Reshaping an antibody against Streptococcus mutans SMU_1296

A helical lysine, flanked by a tyrosine and a phenylalanine, marks this site on the GST C-terminal domain of SMU_1296, an uncharacterized GST-like protein from Streptococcus mutans serotype c. Every structure and outcome here is a model's prediction, not a measurement.

Target: DWAQRTEVLNWLFWQMGAAPFVGGGFGHFFSYAPEKLEYPINRFTMETKRQLDLLNKELANKPYIAGEDYTIADIAIWSWYGRLAQDALYEGAYKFLALGTYQHLLDWTERIAQRPAVKRALEVDYKAIK

Starting antibody Fv: VH: QVQLQESGPGLVKPSETLSLTCTVSGFKLSHHDFHWVRQAPGKGLEWLGVIFANDTAFYNTPFTSRLTISVDTSKNQFSLKLSSVTAADTAVYYCARDDIIAIDHWGQGTLVTVSS VL: EIVLTQSPDFQSVTPKEKVTITCRASQSSFTGFHWYQQKPDQSPKLLIKHTSKLDSGIPSRFSGSGSGTDFTLTINSLEAEDAATYYCQQDFVMPDTFGQGTKLEIK

Backbone model:
């Protein structure tokens, strides 16, 4: 299905461009920078929240990011934004970004977290990482 | 030292608007979230809502049509307005600070009675 | 909305005994679970944040544990000053919610 394939590819490309602002930007200045610099944190917070709002709005009417079916787009996006929504990436970031207000994103996050393969992957991560 | 103090009328007539102010000191407002929580006499704690550092608010579901939480950084104050009150809104109202981990400081509380 | 159900509602206890209060959540969360103490005619006071981390100045006789949907507040060797109502709270999913409270009295 060309329309579905295009939708999946569009979200994959979106994630490739968007996620570095979360990891390399927000995550770096919020969690790893040797100083807490208010301006960069606030700047990347604004961009991260814009991305969260976009995802939350898109997920209001569909169970997965590209539509009715779980696809590789969900896998790619969930690895950053789902883990962020589980408070699993950066200590204190969940509450700082007000993740608890993004209802549809949280529902999508939990839906994927309950999949058997995802549960197994998370179990390995918990055991291997202190 | 962190201080939060609620102020406002202790008596409000039914159908009117309950208006409270929380005055804060001892910290920078820009790094905290602020909550309103109430407790009816003899009852438990009921979360009303929060205002985030970016001046957006989130309200508990039963209150979304009646509740407004706002901040005035020039006065170091945040406020609550609850419209169309009834006797069921009689409670002690607390303002509270959230250090982005948990609610770590509470005001002393102010009793608001809804009666004619 | 996550509903928090505490048990028991009320307990009368003897000083120096161990007290356990439980809180069950209607769905699991990863973080954002806290305990508060409220003495008569006082504001609530934070005891434990993120399930098991004591807030500054809280006596070591208080401890917290739990995961998934089941959380516990424990008071080892109860003191008379611990007579209060205890509330669990979650702030992982908005709206925030509190348990209904557990009142402890000292015999």
């Amino acid at each position: 299905d060309w329309a579905q394939r295009t939708e999946v590819l569009n979200w994959l490309f979106w994630q490739m461009g968007a996620a570095p602002f979360v990891g390399g930007g927000f995550g770096h200045f919020f969690s790893y920078a040797p100083e807490k610099l208010e301006y960069p944190i606030n700047r990347f917070t604004m961009e991260t929240k814009r991305q969260l709002d976009l995802l939350n709005k898109e997920l209001a009417n569909k169970p997965y990011i590209a539509g009715e079916d779980y696809t590789i787009a969900d896998i790619a996006i969930w690895s950053w934004y789902g883990r962020l929504a589980q408070d699993a990436l950066y200590e204190g970031a969940y509450k700082f970004l007000a993740l608890g207000t993004y209802q549809h994103l949280l529902d999508w996050t939990e839906r994927i977290a309950q999949r058997p393969a995802v549960k197994r992957a998370l179990e390995v991560d918990y055991k291997a990482i202190k | 030292q962190v201080q939060l103090q609620e102020s406002g009328p202790g008596l409000v007539k039914p159908s009117e608007t309950l208006s409270l102010t929380c005055t804060v000191s001892g910290f920078k407002l820009s790094h905290h979230d602020f909550h309103w929580v109430r407790q009816a006499p003899g009852k438990g704690l009921e979360w009303l809502g929060v205002i985030f550092a970016n001046d957006t608010a989130f309200y508990n579901t039963p209150f979304t049509s009646r509740l407004t939480i706002s901040v005035d950084t020039s006065k170091n104050q945040f406020s609550l307005k609850l419209s169309s009150v009834t006797a069921a809104d009689t409670a002690v109202y607390y303002c509270a600070r959230d250090d982005i981990i948990a609610i770590d400081h509470w005001g002393q509380g102010t009793l608001v009675t809804v009666s004619s | 909305e996550i509903v928090l159900t505490q048990s028991p509602d009320f307990q009368s206890v003897t000083p120096k005994e161990k007290v356990t209060i439980t809180c069950r959540a209607s769905q699991s969360s990863f973080t954002g679970f806290h305990w508060y103490q409220q003495k008569p005619d006082q504001s609530p006071k934070l005891l434990i944040k993120h399930t098991s981390k004591l807030d500054s100045g809280i006596p070591s006789r208080f401890s917290g544990s739990g995961s998934g949907t089941d959380f516990t507040l424990t008071i080892n060797s109860l003191e008379a000053e611990d007579a209060a109502t205890y509330y669990c709270q979650q702030d992982f999913v908005m709206p925030d919610t509190f348990g209904q409270g557990t009142k402890l009295e000292i015999k």

Numbering runs sequentially along each chain. Antibody residues are marked heavy-chain or light-chain, and all others are the target's. The lysine, Lys95, initially forms salt bridges with heavy-chain Asp98 and light-chain Asp91. Each variant is built on and compared with the reference, the best design so far.

Are heavy-chain A102W and light-chain M94H predicted to strengthen or weaken binding? The CDR-H3 alanine grazes Lys95, while the CDR-L3 methionine lies against Gly100 and Thr101, bonding backbone to backbone with Gly100. They are predicted to weaken it greatly. No reliable pose emerges to show why.

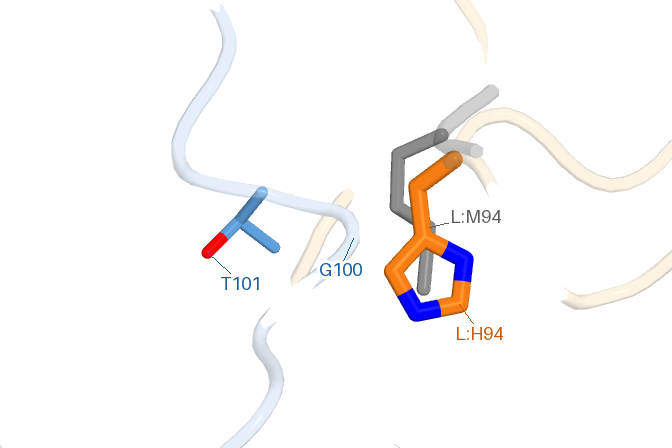
Light-chain M94H near Gly100 and Thr101, with the old side chain gray, the new one orange and target residues blue. These views use one predicted model apiece and draw its polar contacts as dashes; some don't hold up in repeat predictions, and the text doesn't count them.

If we make light-chain T31N and V93S, do we lose affinity? The CDR-L1 threonine hydrogen-bonds to Asp87, and the CDR-L3 valine touches Leu106. Yes, predicted affinity falls sharply. Either contact could matter, but the antibody cannot be placed with confidence.

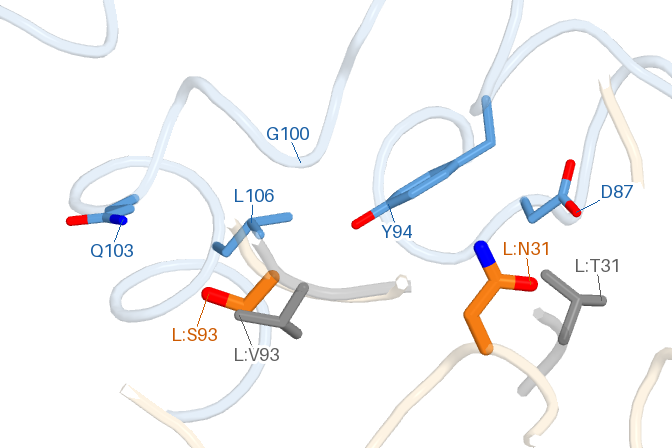
Light-chain V93S and T31N, with Asp87 and Leu106.

What do light-chain T31N and F92L do to the interaction? The threonine bonds to Asp87, while the CDR-L3 phenylalanine rests on Gln86 and Tyr94. They loosen the modelled interaction severely. Losing the ring may hurt, though there is no dependable structure to consult.

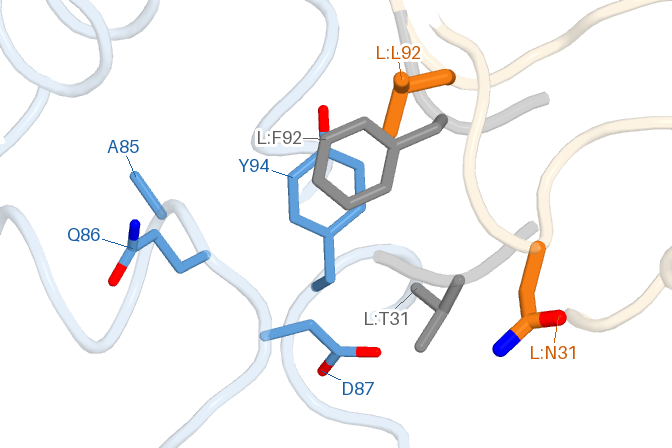
Light-chain F92L and T31N, with Gln86, Asp87 and Tyr94.

Do heavy-chain A102V and light-chain M94T make the association less stable? The alanine sits beside Lys95, the methionine against Gly100 and Thr101. Yes, the computed association is far less stable. Again no trustworthy pose forms, and neither position can be blamed alone.

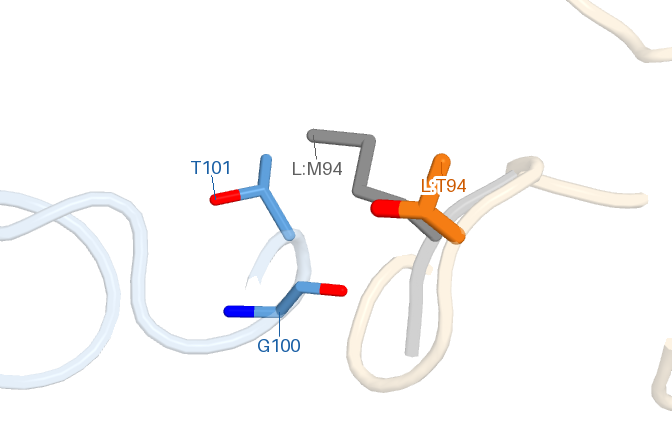
Light-chain M94T laid onto the earlier design's pose, beside Gly100 and Thr101.

Do heavy-chain D98I and light-chain V93I cost us anything? The CDR-H3 aspartate pairs with Lys95, and the valine meets Leu106. Yes, much predicted binding is lost. The pose is uncertain, but depriving the lysine of a countercharge is a plausible cause.

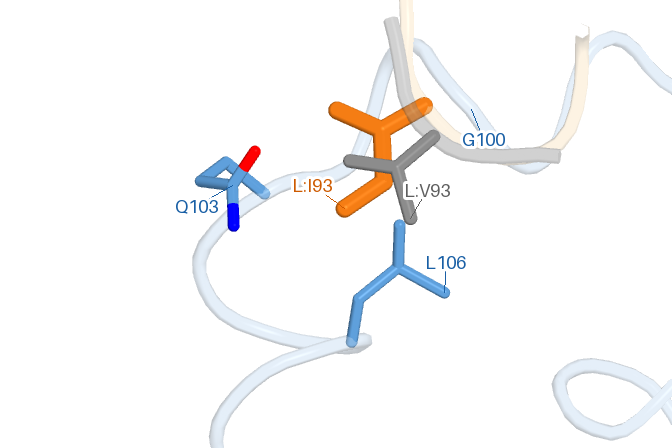
Light-chain V93I near Gly100, Gln103 and Leu106.

Are heavy-chain I100T and light-chain V93Y favourable or unfavourable? The CDR-H3 isoleucine covers Lys95 and Phe96, and the valine touches Leu106. Neither; the prediction is neutral, so the start remains the reference. The threonine contacts Gly92 instead, while the tyrosine keeps Leu106, suggesting room for a ring there.

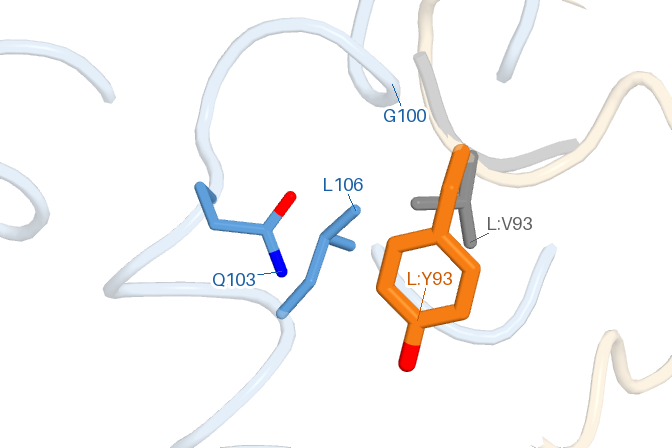
Light-chain V93Y near Gly100, Gln103 and Leu106.

Are heavy-chain F52Q and light-chain F92Y predicted to strengthen or weaken binding? The first phenylalanine, in CDR-H2, lies on Ala98 and Thr101, the second on Gln86 and Tyr94. They are predicted to strengthen it greatly, and this variant becomes the reference. The glutamine hydrogen-bonds to the backbone of Lys95 and Phe96. The tyrosine bonds to the Ala85 backbone and packs against Tyr94 and Leu106. Satisfying backbone polar groups probably helps, though the swaps cannot be credited separately.

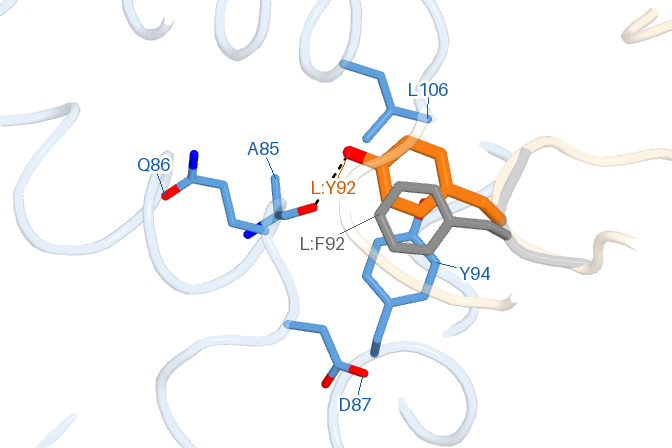
Light-chain F92Y among Ala85, Gln86, Tyr94 and Leu106.

If we make heavy-chain H31F and I100L, do we lose affinity? The CDR-H1 histidine only brushes Lys36, Ile41 and Phe96, and the isoleucine now touches Gly92 and Phe96. No, we gain predicted affinity, and both swaps join the reference. The phenylalanine settles against Lys36, Glu38, Ile41 and Phe96, while the leucine adds contact with Lys95. Fuller nonpolar packing is the likely benefit.

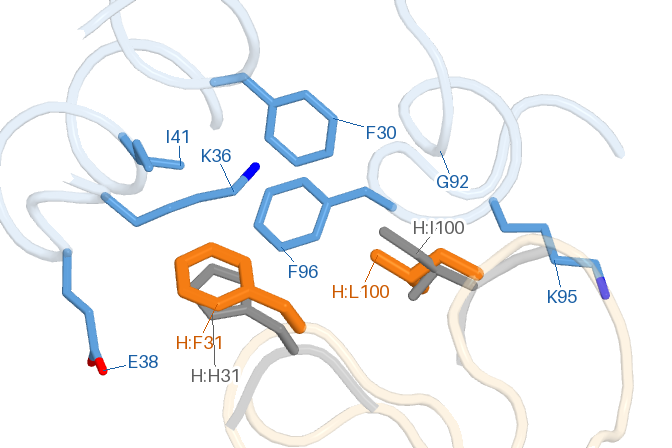
Heavy-chain H31F and I100L, with Lys36, Glu38, Ile41, Lys95 and Phe96.

What do light-chain T31N and G32R do to the interaction? The threonine bonds to Asp87, while the neighbouring glycine has no lasting contact. Nothing notable; the modelled interaction holds, and the reference stays. The asparagine releases Asp87, and the arginine forms a salt bridge to it but approaches the positive Lys95. Gains and losses may cancel.

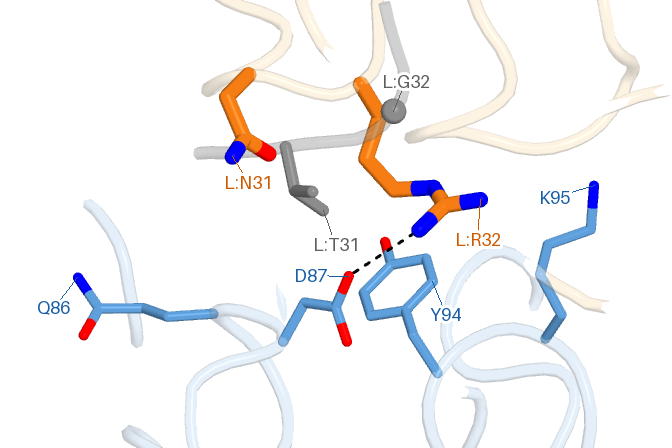
Light-chain G32R and T31N near Asp87, Tyr94 and Lys95.

Do light-chain F30R and M94V make the association less stable? The CDR-L1 phenylalanine spans Gln86, Glu110 and Ala113, and the methionine touches Thr101. Yes, computed stability drops. The valine keeps the backbone bond to Gly100, and the arginine pairs with Glu110 but leaves Ala113. Light-chain Ser28 and Tyr92 lose hydrogen bonds to Glu110 and Ala85 respectively, perhaps outweighing the new salt bridge.

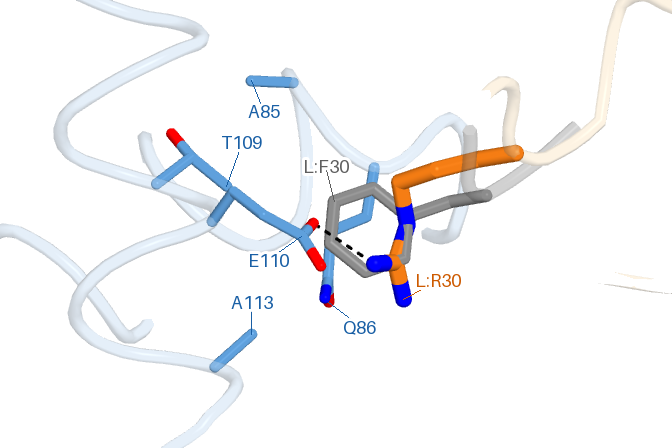
Light-chain F30R near Gln86, Glu110 and Ala113.

Do light-chain G32R and D96E cost us anything? Neither the glycine nor the CDR-L3 aspartate steadily touches the target. No, predicted binding holds, leaving the reference unchanged. The arginine bridges to Asp87 and the glutamate to Lys95. Lost hydrogen bonds to Asp87 and Glu110, and arginine's nearness to Lys95, may offset both.

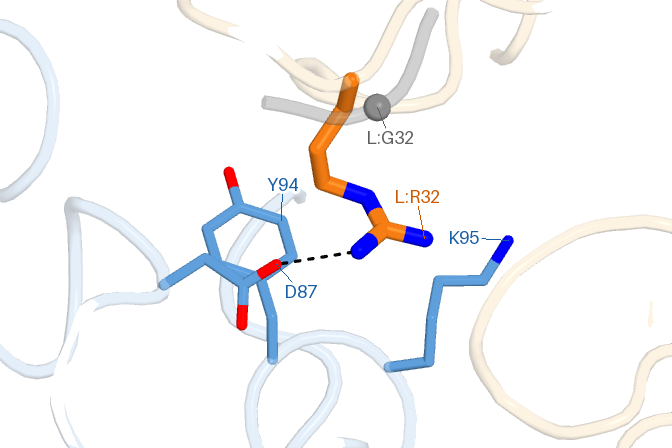
Light-chain G32R near Asp87, Tyr94 and Lys95.

Are heavy-chain D98R and light-chain Y92G favourable or unfavourable? The aspartate pairs with Lys95, and the tyrosine engages Ala85, Tyr94 and Leu106. They are predicted to be strongly unfavourable. The arginine puts positive charge beside Lys95, and the glycine retains only a backbone bond to Tyr94. Repulsion and lost packing probably both contribute.

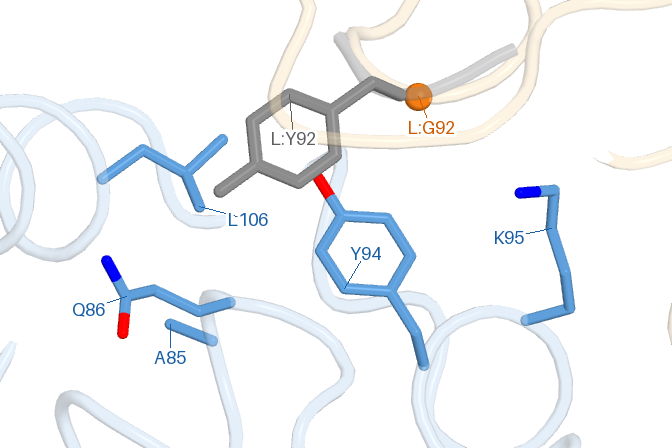
Light-chain Y92G among Ala85, Tyr94 and Leu106.

Are heavy-chain L100T and light-chain F30R predicted to strengthen or weaken binding? The leucine covers Gly92, Lys95 and Phe96, and the phenylalanine covers Gln86, Glu110 and Ala113. They are predicted to weaken it. The arginine pairs with Glu110, but the two positions give up packing on Lys95 and Ala113, which may cost more.

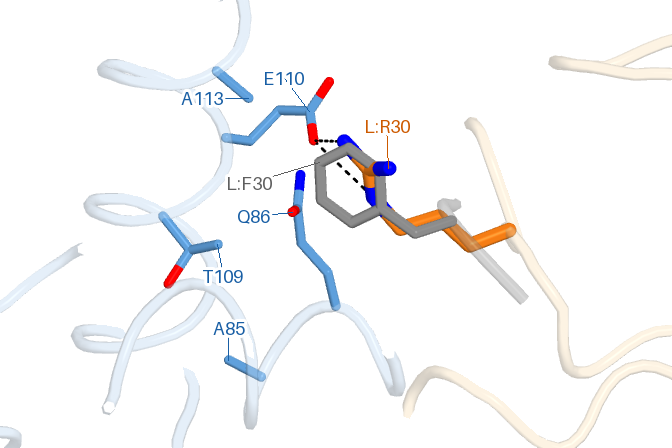
Light-chain F30R beside Gln86, Glu110 and Ala113.

If we make heavy-chain D98W and light-chain H34W, do we lose affinity? The aspartate bridges to Lys95, which the CDR-L1 histidine scarcely reaches. Yes, expected affinity falls steeply. The heavy-chain tryptophan touches Lys95 without balancing its charge, and the other makes no lasting contact. The missing salt bridge is again a likely cause.

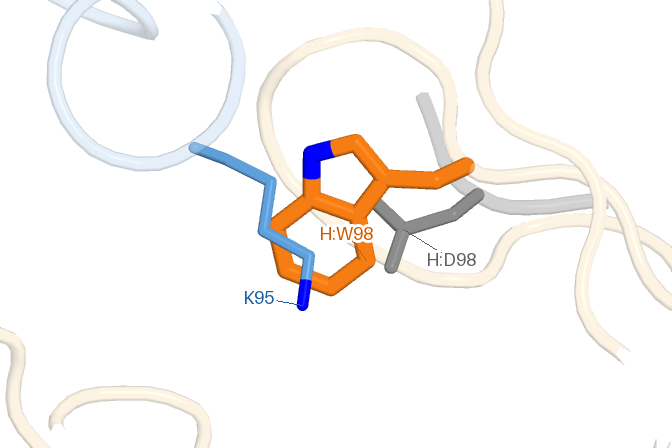
Heavy-chain D98W beside Lys95.

What do heavy-chain D33L and light-chain F30R do to the interaction? The CDR-H1 aspartate grazes Lys95, and the phenylalanine spans Gln86, Glu110 and Ala113. The predicted interaction holds, as does the reference. The leucine packs against Lys95 and the arginine pairs with Glu110, possibly compensating for hydrogen bonds lost to both residues.

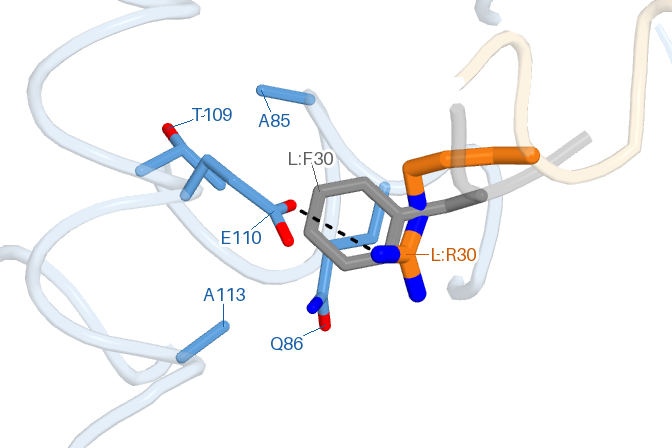
Light-chain F30R with Gln86, Glu110 and Ala113.

Do light-chain F30R and M94I make the association less stable? The phenylalanine lies on Gln86, Glu110 and Ala113, the methionine on Thr101. Yes, the modelled association is less stable. The isoleucine keeps the methionine's contacts, while the arginine again pairs with Glu110 as light-chain Ser28 lets go. That looks a poor trade, although F30R is never tested alone.

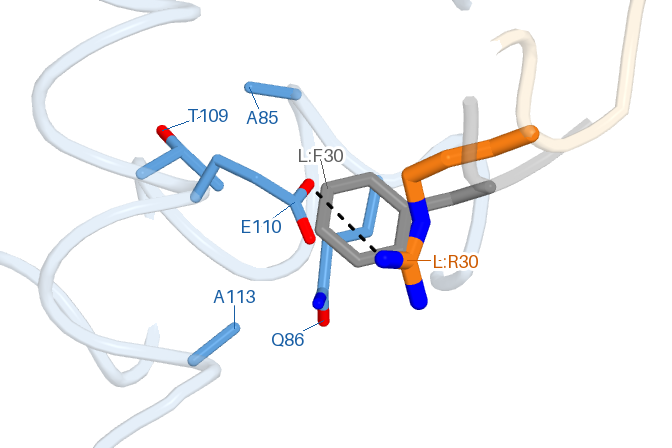
Light-chain F30R among Gln86, Glu110 and Ala113.

Do heavy-chain Q52E and light-chain V93N cost us anything? The glutamine bonds to the Lys95 and Phe96 backbone, and the valine now only skims Gly100, Gln103 and Leu106. Yes, predicted binding is lost. The asparagine stays peripheral, while the glutamate trades the backbone bonds for a salt bridge with Lys49. A carboxylate cannot donate hydrogen bonds as an amide does, which likely explains the loss.

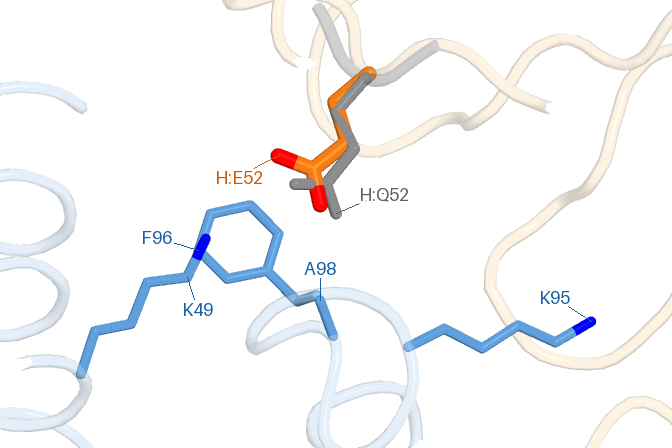
Heavy-chain Q52E near Lys49, Lys95 and Phe96.

The best design carries heavy-chain H31F, F52Q and I100L with light-chain F92Y, and is predicted to bind far better than the start.

Its sequence: VH: QVQLQESGPGLVKPSETLSLTCTVSGFKLSFHDFHWVRQAPGKGLEWLGVIQANDTAFYNTPFTSRLTISVDTSKNQFSLKLSSVTAADTAVYYCARDDLIAIDHWGQGTLVTVSS VL: EIVLTQSPDFQSVTPKEKVTITCRASQSSFTGFHWYQQKPDQSPKLLIKHTSKLDSGIPSRFSGSGSGTDFTLTINSLEAEDAATYYCQQDYVMPDTFGQGTKLEIK

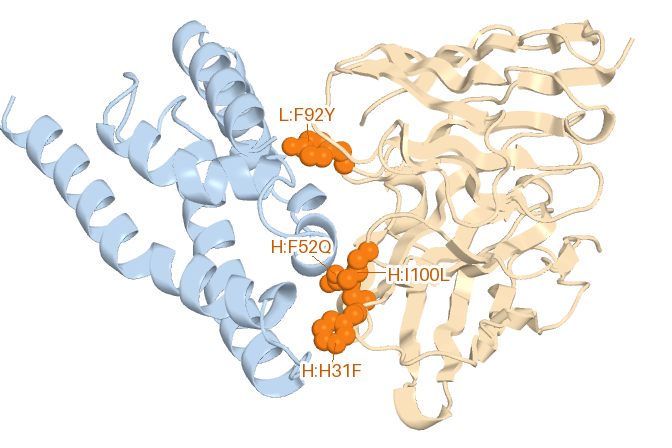
The final complex, with the target pale blue, the binder pale orange and side chains changed from the start as orange spheres.

The predictions favour meeting Lys95 with acids, heavy-chain Asp98 and light-chain Asp91. They favour hydrogen-bond donors facing the target's backbone: heavy-chain Gln52 at Lys95 and Phe96, and light-chain Tyr92 at Ala85, its ring against Tyr94 and Leu106. Around these they prefer nonpolar packing, from heavy-chain Phe31 and Leu100 near Phe96, light-chain Phe30 near Ala113 and light-chain Met94 on Thr101.

Because the swaps come in pairs, each single preference is an inference. Still, the predictions argue against replacing heavy-chain Asp98, removing the ring at light-chain 92, or enlarging heavy-chain Ala102 while changing light-chain Met94. Extra salt bridges that come at the expense of existing hydrogen bonds bring no predicted gain.